Scientist: This site on a PadR family transcriptional regulator from Actinoplanes rishiriensis mixes charged, polar and greasy side chains across helices, strands and loops. How does an antibody Fv satisfy them all?

The target is: MQRVDTTQLLKGVLDLAVLAVLRDEDGYGYDILRRLRAAGLDDVGDASVYGTLRRLFNAGFLNTYVVPSDEGPHRKYYALNAAGRAELQRSGKIWQGFASIMEDLLRDRGAA

The starting design is: VH: QVQLQQSDAELVKPGASVKISCKASGYIPPDDDIHWVKQKPEQGLEWIGYINLYDGFSKYNEKFKGKATLTADKSSSTAYMQLNSLTSEDSAVYFCKMEIIFYWGQGTTLTVSS VL: DIVMTQSQKFMSTSLGNRVSVTCKASQNIEKYLAWFQQKPGQSPKTLIYSATKRFSGVPDRFTGSGSGTDFTLTINNVQSEDLAEYFCQQNFNIPMTFGGGTKLEIK

The predicted pose of the binder on its target:
């Protein structure tokens, strides 16, 4: 089993995962989905990614632009704006703290 | 090739309601939104709001909350805008447009006359 | 709301000339600016998106420039079919807002 089934965990963190992907490079919906799956989030679907993008856009964290294509569909690209970068940093720190707490709790701690 | 076909011109009385349709033909990306724009003669354009055909999510210009209601029928690829409590200030040409594909509908002229 | 200002309501020129239509945003909107052309009795058509990029099928005599708050649509070698009204629009923040328009007349 090379990939982790993260379906239940993903429900809590998809916003952060999408922000992290967009920090590296602007992307359109399918591209973002592909990058999430390449990172190991195999259970993420189209509806979840598009719903997340709408939520983040409406929260003021993203801007969009369209890249026309002569041969295929036009693509709506999503980009982190300054507020989105700040939110990624804020939410990322919260996640890192939470992850550290969970690692400590899941470690079999003997008496100190 | 996407085309947007709007319903015919309307002549209505003050206080009535009207429902303008915008039918899309062709492929529509799932995150493409249908925007509605008002244009009065010799005046600028005003953005009313948008709706997504696939999930029905809509967002409004605060100025038009209560005046306009956006709905969508995914099975017919049709967006609708209902305008309520009409006054002469609502007389205008109303356009629908696709965000991603850059196409505008032909416009629907609304005349509110007592 | 972000106010988009087109200070010139009317412009007059001759065939073959260069004209520049300006648009100013009340705050920094980065590159999130589009230009539209509307001929009498017709719906608007997109000319420029992302401030500088031409939409498919738009002649290369149309160019967009600027970023931040000051934007320009330049029409080189003006043709008779360029008789129209030109609008800018920002899509940086909701509500999306339009400039008041600039009517181009050709003598």
């Amino acid at each position: 089993m090379q990939r982790v089934d993260t379906t239940q965990l993903l429900k809590g963190v998809l916003d952060l995962a999408v922000l992290a992907v967009l920090r590296d490079e602007d992307g359109y919906g399918y591209d973002i989905l592909r990058r999430l799956r390449a990172a190991g989030l195999d259970d993420v679907g189209d509806a979840s990614v598009y719903g997340t993008l709408r939520r983040l856009f409406n929260a003021g964290f993203l801007n969009t632009y369209v890249v026309p294509s002569d041969e295929g569909p036009h693509r709506k690209y999503y980009a982190l704006n300054a507020a989105g970068r700040a939110e990624l940093q804020r939410s990322g720190k919260i996640w890192q703290g939470f992850a550290s707490i969970m690692e400590d709790l899941l470690r079999d701690r003997g008496a100190a | 090739q996407v085309q947007l076909q709007q319903s015919d011109a309307e002549l209505v009385k003050p206080g009535a309601s009207v429902k303008i349709s915008c039918k899309a033909s062709g492929y529509i990306p799932p995150d493409d939104d249908i925007h509605w724009v008002k244009q009065k003669p010799e005046q600028g354009l005003e953005w009313i709001g948008y709706i997504n055909l696939y999930d029905g999510f809509s967002k409004y210009n605060e100025k038009f909350k209560g005046k306009a209601t956006l709905t969508a029928d995914k099975s017919s690829s049709t967006a609708y805008m209902q305008l309520n409590s009409l006054t002469s200030e609502d007389s205008a040409v109303y356009f629908c447009k696709m965000e991603i594909i850059f196409y505008w509908g032909q416009g629907t002229t609304l005349t509110v006359s007592s | 709301d972000i106010v988009m200002t087109q200070s010139q309501k009317f412009m007059s020129t001759s065939l073959g000339n260069r004209v520049s239509v300006t648009c100013k945003a009340s705050q920094n909107i980065e590159k999130y600016l589009a230009w539209f052309q509307q001929k009498p009795g017709q719906s608007p058509k997109t000319l420029i998106y992302s401030a500088t990029k031409r939409f498919s099928g738009v002649p290369d005599r149309f160019t967009g420039s600027g970023s931040g708050t000051d934007f320009t649509l330049t029409i080189n070698n003006v043709q008779s079919e360029d008789l129209a009204e030109y609008f800018c629009q920002q899509n940086f923040n909701i509500p999306m807002t339009f400039g008041g328009g600039t009517k181009l007349e050709i003598k």

Colleague: We can only judge from computed structures and binding effects, since none of these binders has been made or tested. Numbering runs sequentially along each chain. Binder residues carry VH or VL, and all others are the target's.

Scientist: The first candidate changes VH aspartate 33 to glutamate, tyrosine 50 to aspartate and isoleucine 100 to proline. What do the originals touch?

Colleague: VH Asp33 forms salt bridges with Arg54 and Lys76, VH Tyr50 hydrogen-bonds to Asn58, and VH Ile100 rests against Val66, His74 and Lys76. With the changes, predicted binding is weaker, and no reliable complex emerges. Proline may distort CDR-H3, but the blame cannot be assigned.

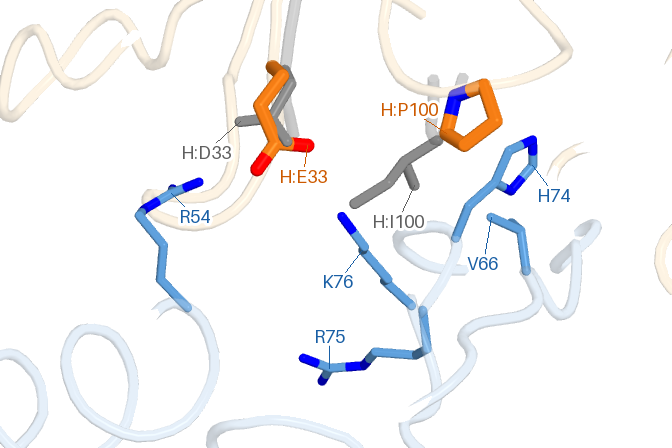
VH isoleucine 100 to proline and aspartate 33 to glutamate, overlaid on the earlier complex near Arg54, Val66 and Lys76, with old side chains gray, new ones orange and the target blue. Only one of the repeated predictions is pictured each time, with dashes for its possible hydrogen bonds; only those that persist from model to model count as bonds in the text.

Scientist: What about VH proline 29 to serine, aspartate 31 to glutamine, aspartate 33 to glutamate and lysine 59 to arginine?

Colleague: VH Pro29 grazes His74, and VH Lys59 grazes Asn58. VH Asp31 lies against Tyr50 and hydrogen-bonds to Lys76 and Tyr78, while VH Asp33 has its salt bridges. Predicted affinity is essentially unchanged. VH Gln31 keeps Tyr50 and Lys76, VH Glu33 pairs only with Lys76, and VH Arg59 takes over the Asn58 bond from VH Tyr50. Gains and losses may cancel.

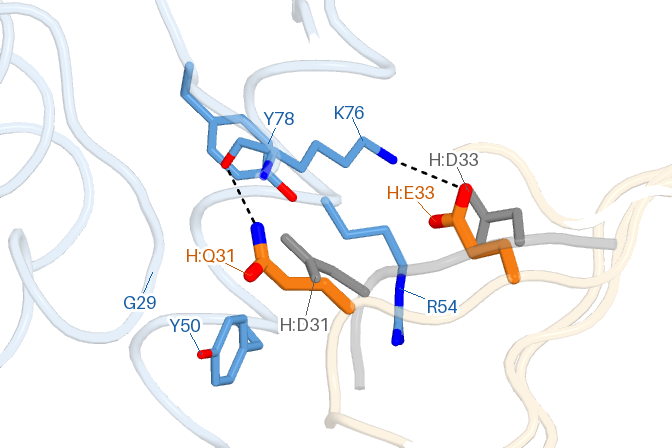
VH aspartate 31 to glutamine and aspartate 33 to glutamate, beside Tyr50, Arg54 and Lys76.

Scientist: And VH aspartate 33 to proline and phenylalanine 57 to isoleucine, with VL serine 56 to alanine?

Colleague: VH Asp33 holds Arg54 and Lys76, VH Phe57 covers Arg54 and Asn58, and VL Ser56 has no lasting contact. This candidate is predicted to bind more weakly and has no dependable placement. Losing the acid that faces those positive charges is a plausible cause.

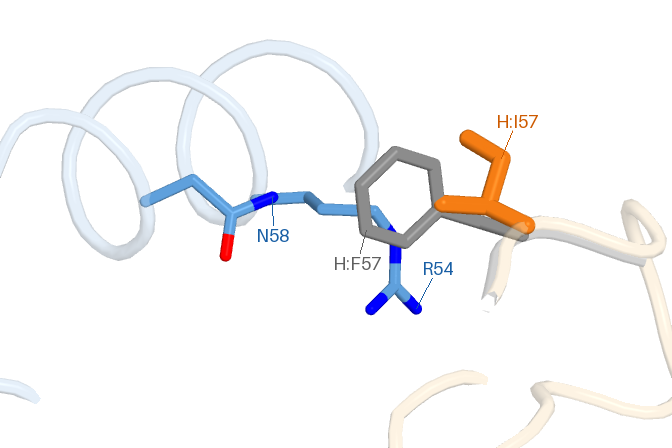
VH phenylalanine 57 to isoleucine, overlaid on the earlier complex by Arg54 and Asn58.

Scientist: Take VH isoleucine 100 to leucine, with VL asparagine 93 to arginine and isoleucine 94 to tyrosine.

Colleague: VH Ile100 meets Val66, His74 and Lys76. In CDR-L3, VL Asn93 has no steady partner and VL Ile94 only brushes Phe57. Predicted affinity rises, making this the current lead. VH Leu100 retains Val66 and Lys76, VL Arg93 just reaches Gly60, and VL Tyr94 settles against Phe57. The longer side chains may extend the interface enough to outweigh lost contacts with Asn58.

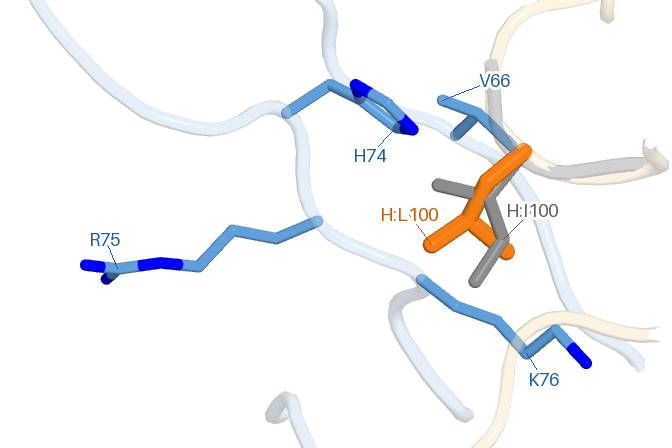
VH isoleucine 100 to leucine, near Val66, His74 and Lys76.

Scientist: From there, what of VH phenylalanine 57 to aspartate, leucine 100 to glutamate and isoleucine 101 to valine?

Colleague: VH Phe57 lies on Arg54, VH Leu100 on Val66 and Lys76, and VH Ile101 skims His74. Predicted binding stays about level, so the current lead stands. VH Asp57 and VH Asp33 pair with Arg54 as VH Asp55 lets go, while VH Glu100 hardly reaches Val66. New polar contacts perhaps offset the lost packing.

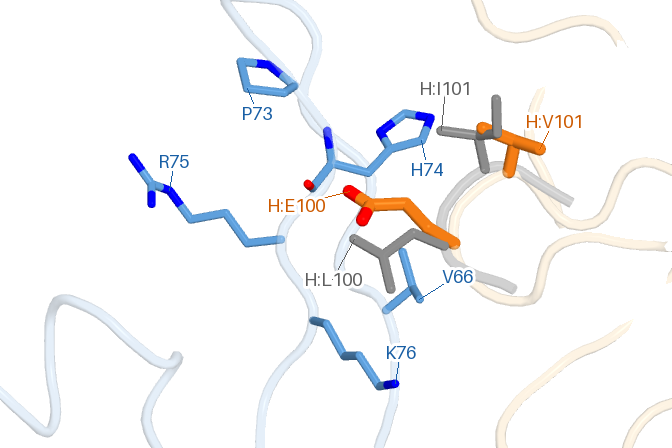
VH leucine 100 to glutamate and isoleucine 101 to valine, near Val66, His74 and Lys76.

Scientist: Suppose the only change is VH aspartate 31 to tyrosine.

Colleague: That CDR-H1 aspartate touches Tyr50 and hydrogen-bonds to Tyr78 and, through backbone, Lys76. Replacing it is predicted to weaken binding. VH Tyr31 still meets Tyr50, but those bonds vanish and VH Pro30 loses Tyr50. Here the ring apparently fails to repay the cost.

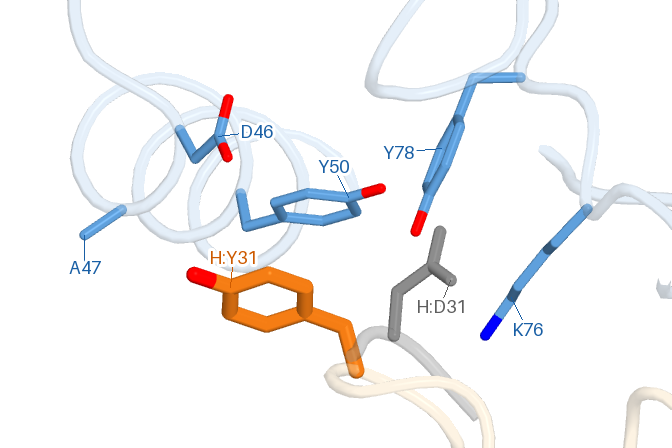
VH aspartate 31 to tyrosine, among Tyr50, Lys76 and Tyr78.

Scientist: What if VH aspartate 31 to tyrosine comes with VH phenylalanine 57 to tyrosine, VL asparagine 91 to valine and VL methionine 96 to phenylalanine?

Colleague: VH Asp31 has the contacts just described, and VH Phe57 leans on Arg54. VL Asn91 and VL Met96 both graze Phe57, the former also Asn63 and Thr64. The combination is computed to be favorable and becomes the current lead. VH Tyr57 adds a hydrogen bond to Asn58, and VL Phe96 nestles against Phe57, while VL Val91 stays peripheral. Since VH Tyr31 alone is unfavorable, the gain probably depends on its companions.

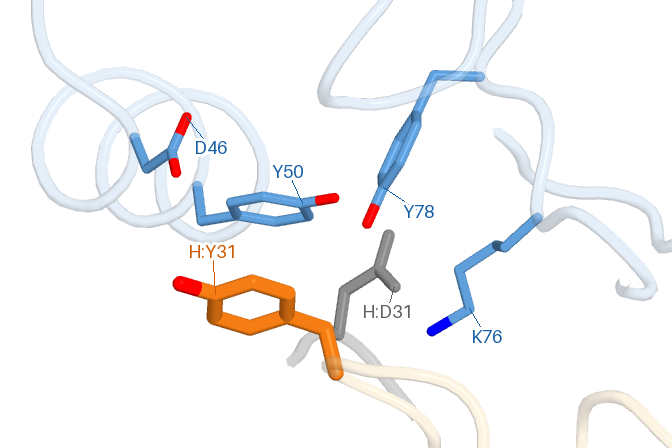
VH aspartate 31 to tyrosine, with Asp46, Tyr50, Lys76 and Tyr78.

Scientist: How about VH glutamate 99 to leucine?

Colleague: VH Glu99, in CDR-H3, forms a salt bridge with Lys76. Predicted binding is stronger with leucine, and this is now the current lead. VH Leu99 contacts Val66 and His74, while VH Asp32 picks up Lys76 and VH Tyr31 reaches Asp46. Burying a carboxylate costs hydration, so a greasy side chain likely fits better when another acid can serve the lysine.

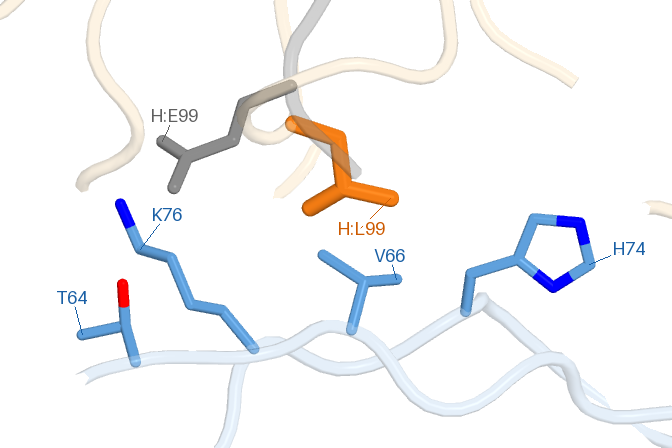
VH glutamate 99 to leucine, beside Val66, His74 and Lys76.

Scientist: Consider VH tyrosine 27 to phenylalanine and leucine 100 to tyrosine, plus VL tyrosine 32 to tryptophan and tyrosine 49 to serine.

Colleague: VH Tyr27 touches Pro73, VH Leu100 touches Val66, VL Tyr32 covers Asn63 and Thr64, and VL Tyr49 meets Pro68. Predicted affinity falls. The new VH rings keep those partners, and VL Trp32 hydrogen-bonds to Asn63 and reaches Tyr65 and Ala79. However, VL Ser49 loses contact, and VH Leu99 and VH Phe102 leave Val66. Bulkier rings may disturb the fit there.

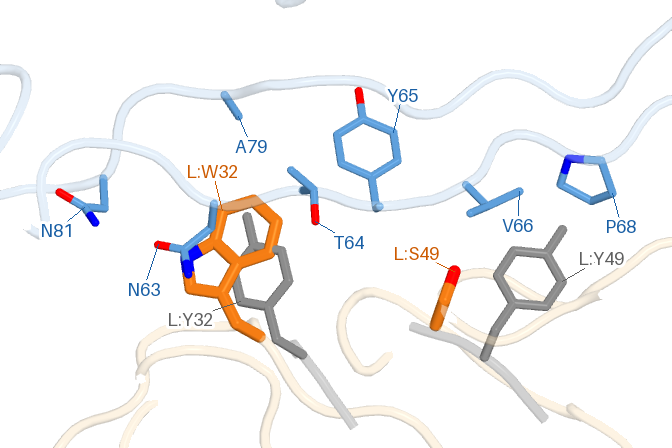
VL tyrosine 32 to tryptophan and tyrosine 49 to serine, near Asn63, Tyr65 and Pro68.

Scientist: And VL tyrosine 49 to methionine by itself?

Colleague: This framework tyrosine rests on Pro68. The change leaves predicted affinity much the same and is not kept. VL Met49 meets Tyr65 instead and VH Phe102 loses Val66, seemingly an even trade.

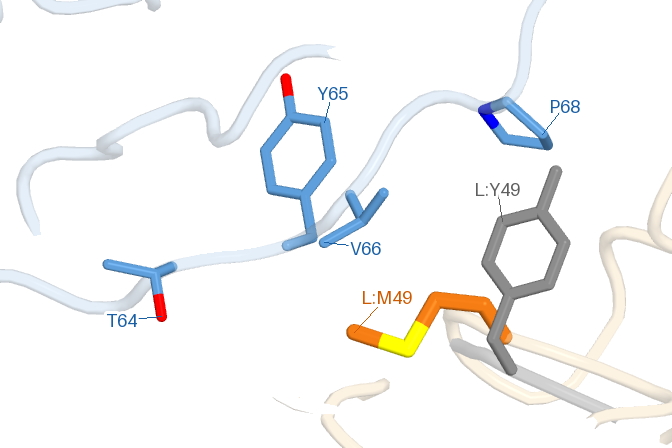
VL tyrosine 49 to methionine, near Tyr65, Val66 and Pro68.

Scientist: Now combine VL tyrosine 49 to methionine with VL lysine 31 to glycine and VH phenylalanine 102 to leucine.

Colleague: VL Tyr49 is on Pro68, VL Lys31 has no stable contact, and VH Phe102 spans Val66, Pro68 and His74. This candidate is predicted to bind more tightly and becomes the current lead. VH Leu102 keeps Val66 and His74, while VL Met49 covers Val66 and Pro68. The smaller leucine may make room for methionine, though VL Gly31 could contribute without touching the target.

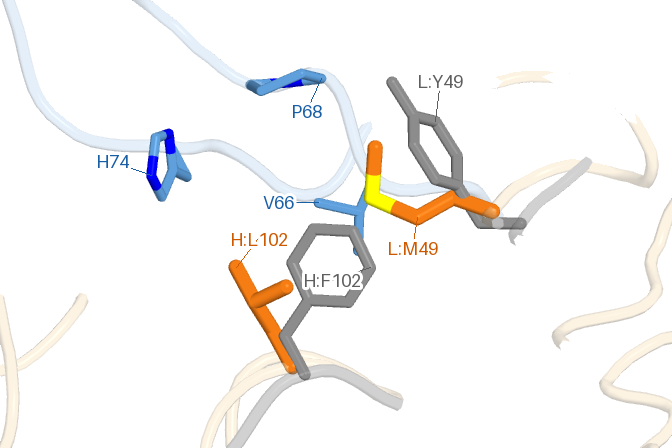
VH phenylalanine 102 to leucine and VL tyrosine 49 to methionine, around Val66, Pro68 and His74.

Scientist: What follows from VH leucine 100 to lysine, with VL serine 56 to alanine and tyrosine 94 to isoleucine?

Colleague: VH Leu100 lies along Thr64, Tyr65 and Val66, VL Ser56 skims Pro68, and VL Tyr94 sits against Phe57. Predicted binding is far weaker, with no trustworthy arrangement. A positive charge near Lys76 and a lost aromatic contact could both hurt.

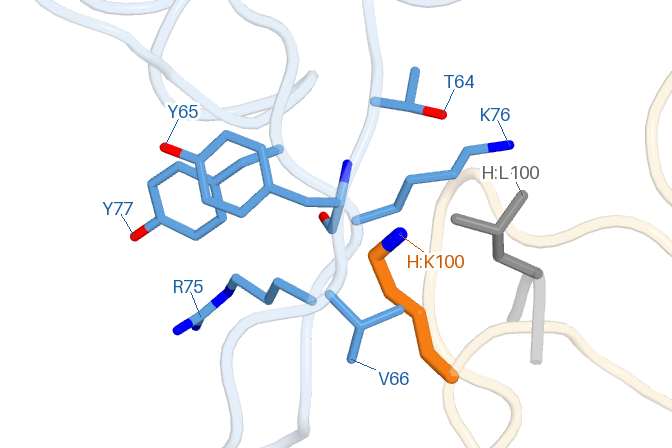
VH leucine 100 to lysine, overlaid on the earlier complex near Thr64, Val66 and Lys76.

Scientist: What about simply VL arginine 93 to asparagine?

Colleague: VL Arg93 lies against Gly60 and hydrogen-bonds to its backbone. Predicted affinity falls sharply. VL Asn93 makes no lasting contact, probably because it is too short to reach that loop.

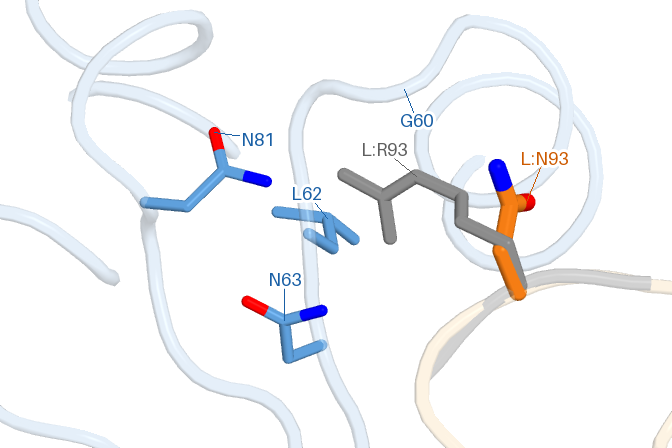
VL arginine 93 to asparagine, near Gly60, Leu62 and Asn63.

Scientist: And VH tyrosine 31 to lysine, with VL serine 56 to alanine and arginine 93 to leucine?

Colleague: VH Tyr31 now covers Asp46, Ala47 and Tyr50, VL Ser56 brushes Pro68, and VL Arg93 holds Gly60. The set is computed to be strongly unfavorable, and its placement is uncertain. Leucine cannot supply arginine's side-chain hydrogen bond, which fits the asparagine result, but the other changes may also matter.

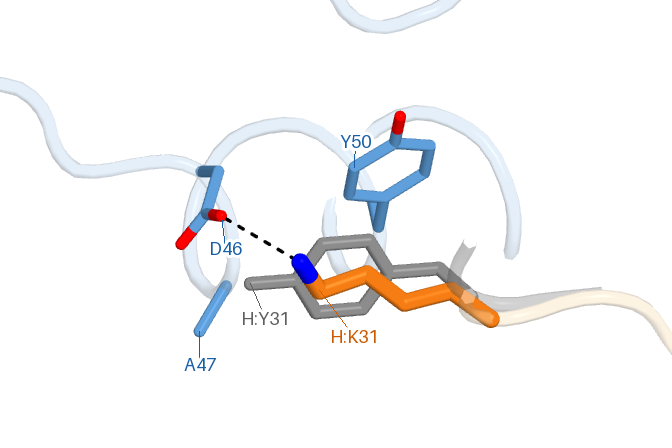
VH tyrosine 31 to lysine, with Asp46, Ala47 and Tyr50.

Scientist: How do VH tyrosine 57 to phenylalanine, leucine 100 to serine and tyrosine 103 to leucine fare with VL phenylalanine 96 to tyrosine?

Colleague: VH Tyr57 rests on Arg54, VH Leu100 lines Thr64 through Val66, VH Tyr103 grazes His74, and VL Phe96 meets Phe57. Together the changes are predicted to weaken binding greatly. VH Phe57 keeps Arg54, but VH Ser100 and VL Tyr96 make only glancing contacts, and VH Leu103 has no steady one. VH Leu99 loses Val66 and His74, and VH Asp32 releases Lys76, suggesting that the central fit loosens.

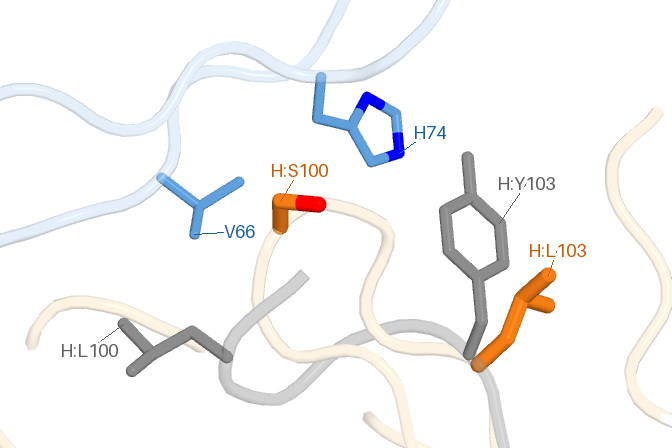
VH leucine 100 to serine and tyrosine 103 to leucine, near Val66 and His74, with the earlier binder overlaid on the new complex.

Scientist: Which design comes out best overall?

Colleague: The one that introduces VH Leu102, VL Gly31 and VL Met49 together. Its predicted binding is far stronger than the starting design's, and its interface is modelled with confidence.

Its sequence is: VH: QVQLQQSDAELVKPGASVKISCKASGYIPPYDDIHWVKQKPEQGLEWIGYINLYDGYSKYNEKFKGKATLTADKSSSTAYMQLNSLTSEDSAVYFCKMLLILYWGQGTTLTVSS VL: DIVMTQSQKFMSTSLGNRVSVTCKASQNIEGYLAWFQQKPGQSPKTLIMSATKRFSGVPDRFTGSGSGTDFTLTINNVQSEDLAEYFCQQVFRYPFTFGGGTKLEIK

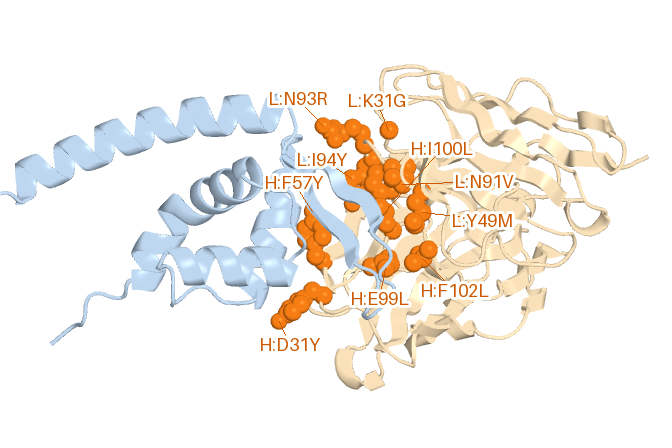
The whole final complex, with the target pale blue, the binder pale orange and side chains that differ from the start as orange spheres.

Scientist: So what does this target want?

Colleague: The predictions favor a nonpolar center around Val66, His74 and Pro68, built from leucines at VH 99, 100 and 102 and methionine at VL 49. Acids sit beside it, with VH Asp32 and VH Asp33 on Lys76, and VH Asp55 on Arg54. Aromatic rings fill out the interface: VL Tyr94 and VL Phe96 on Phe57, VL Tyr32 and VL Phe92 on Asn63, VH Tyr57 on Arg54, and VH Tyr31 on Tyr50, though that last change is unfavorable alone.

The clearest single preferences are leucine over glutamate at VH 99 and a long hydrogen-bond donor, arginine, at VL 93 to reach Gly60. The predictions argue against shortening that arginine and, less certainly because other changes come along, against proline at VH 33 or proline, lysine, serine or tyrosine at VH 100.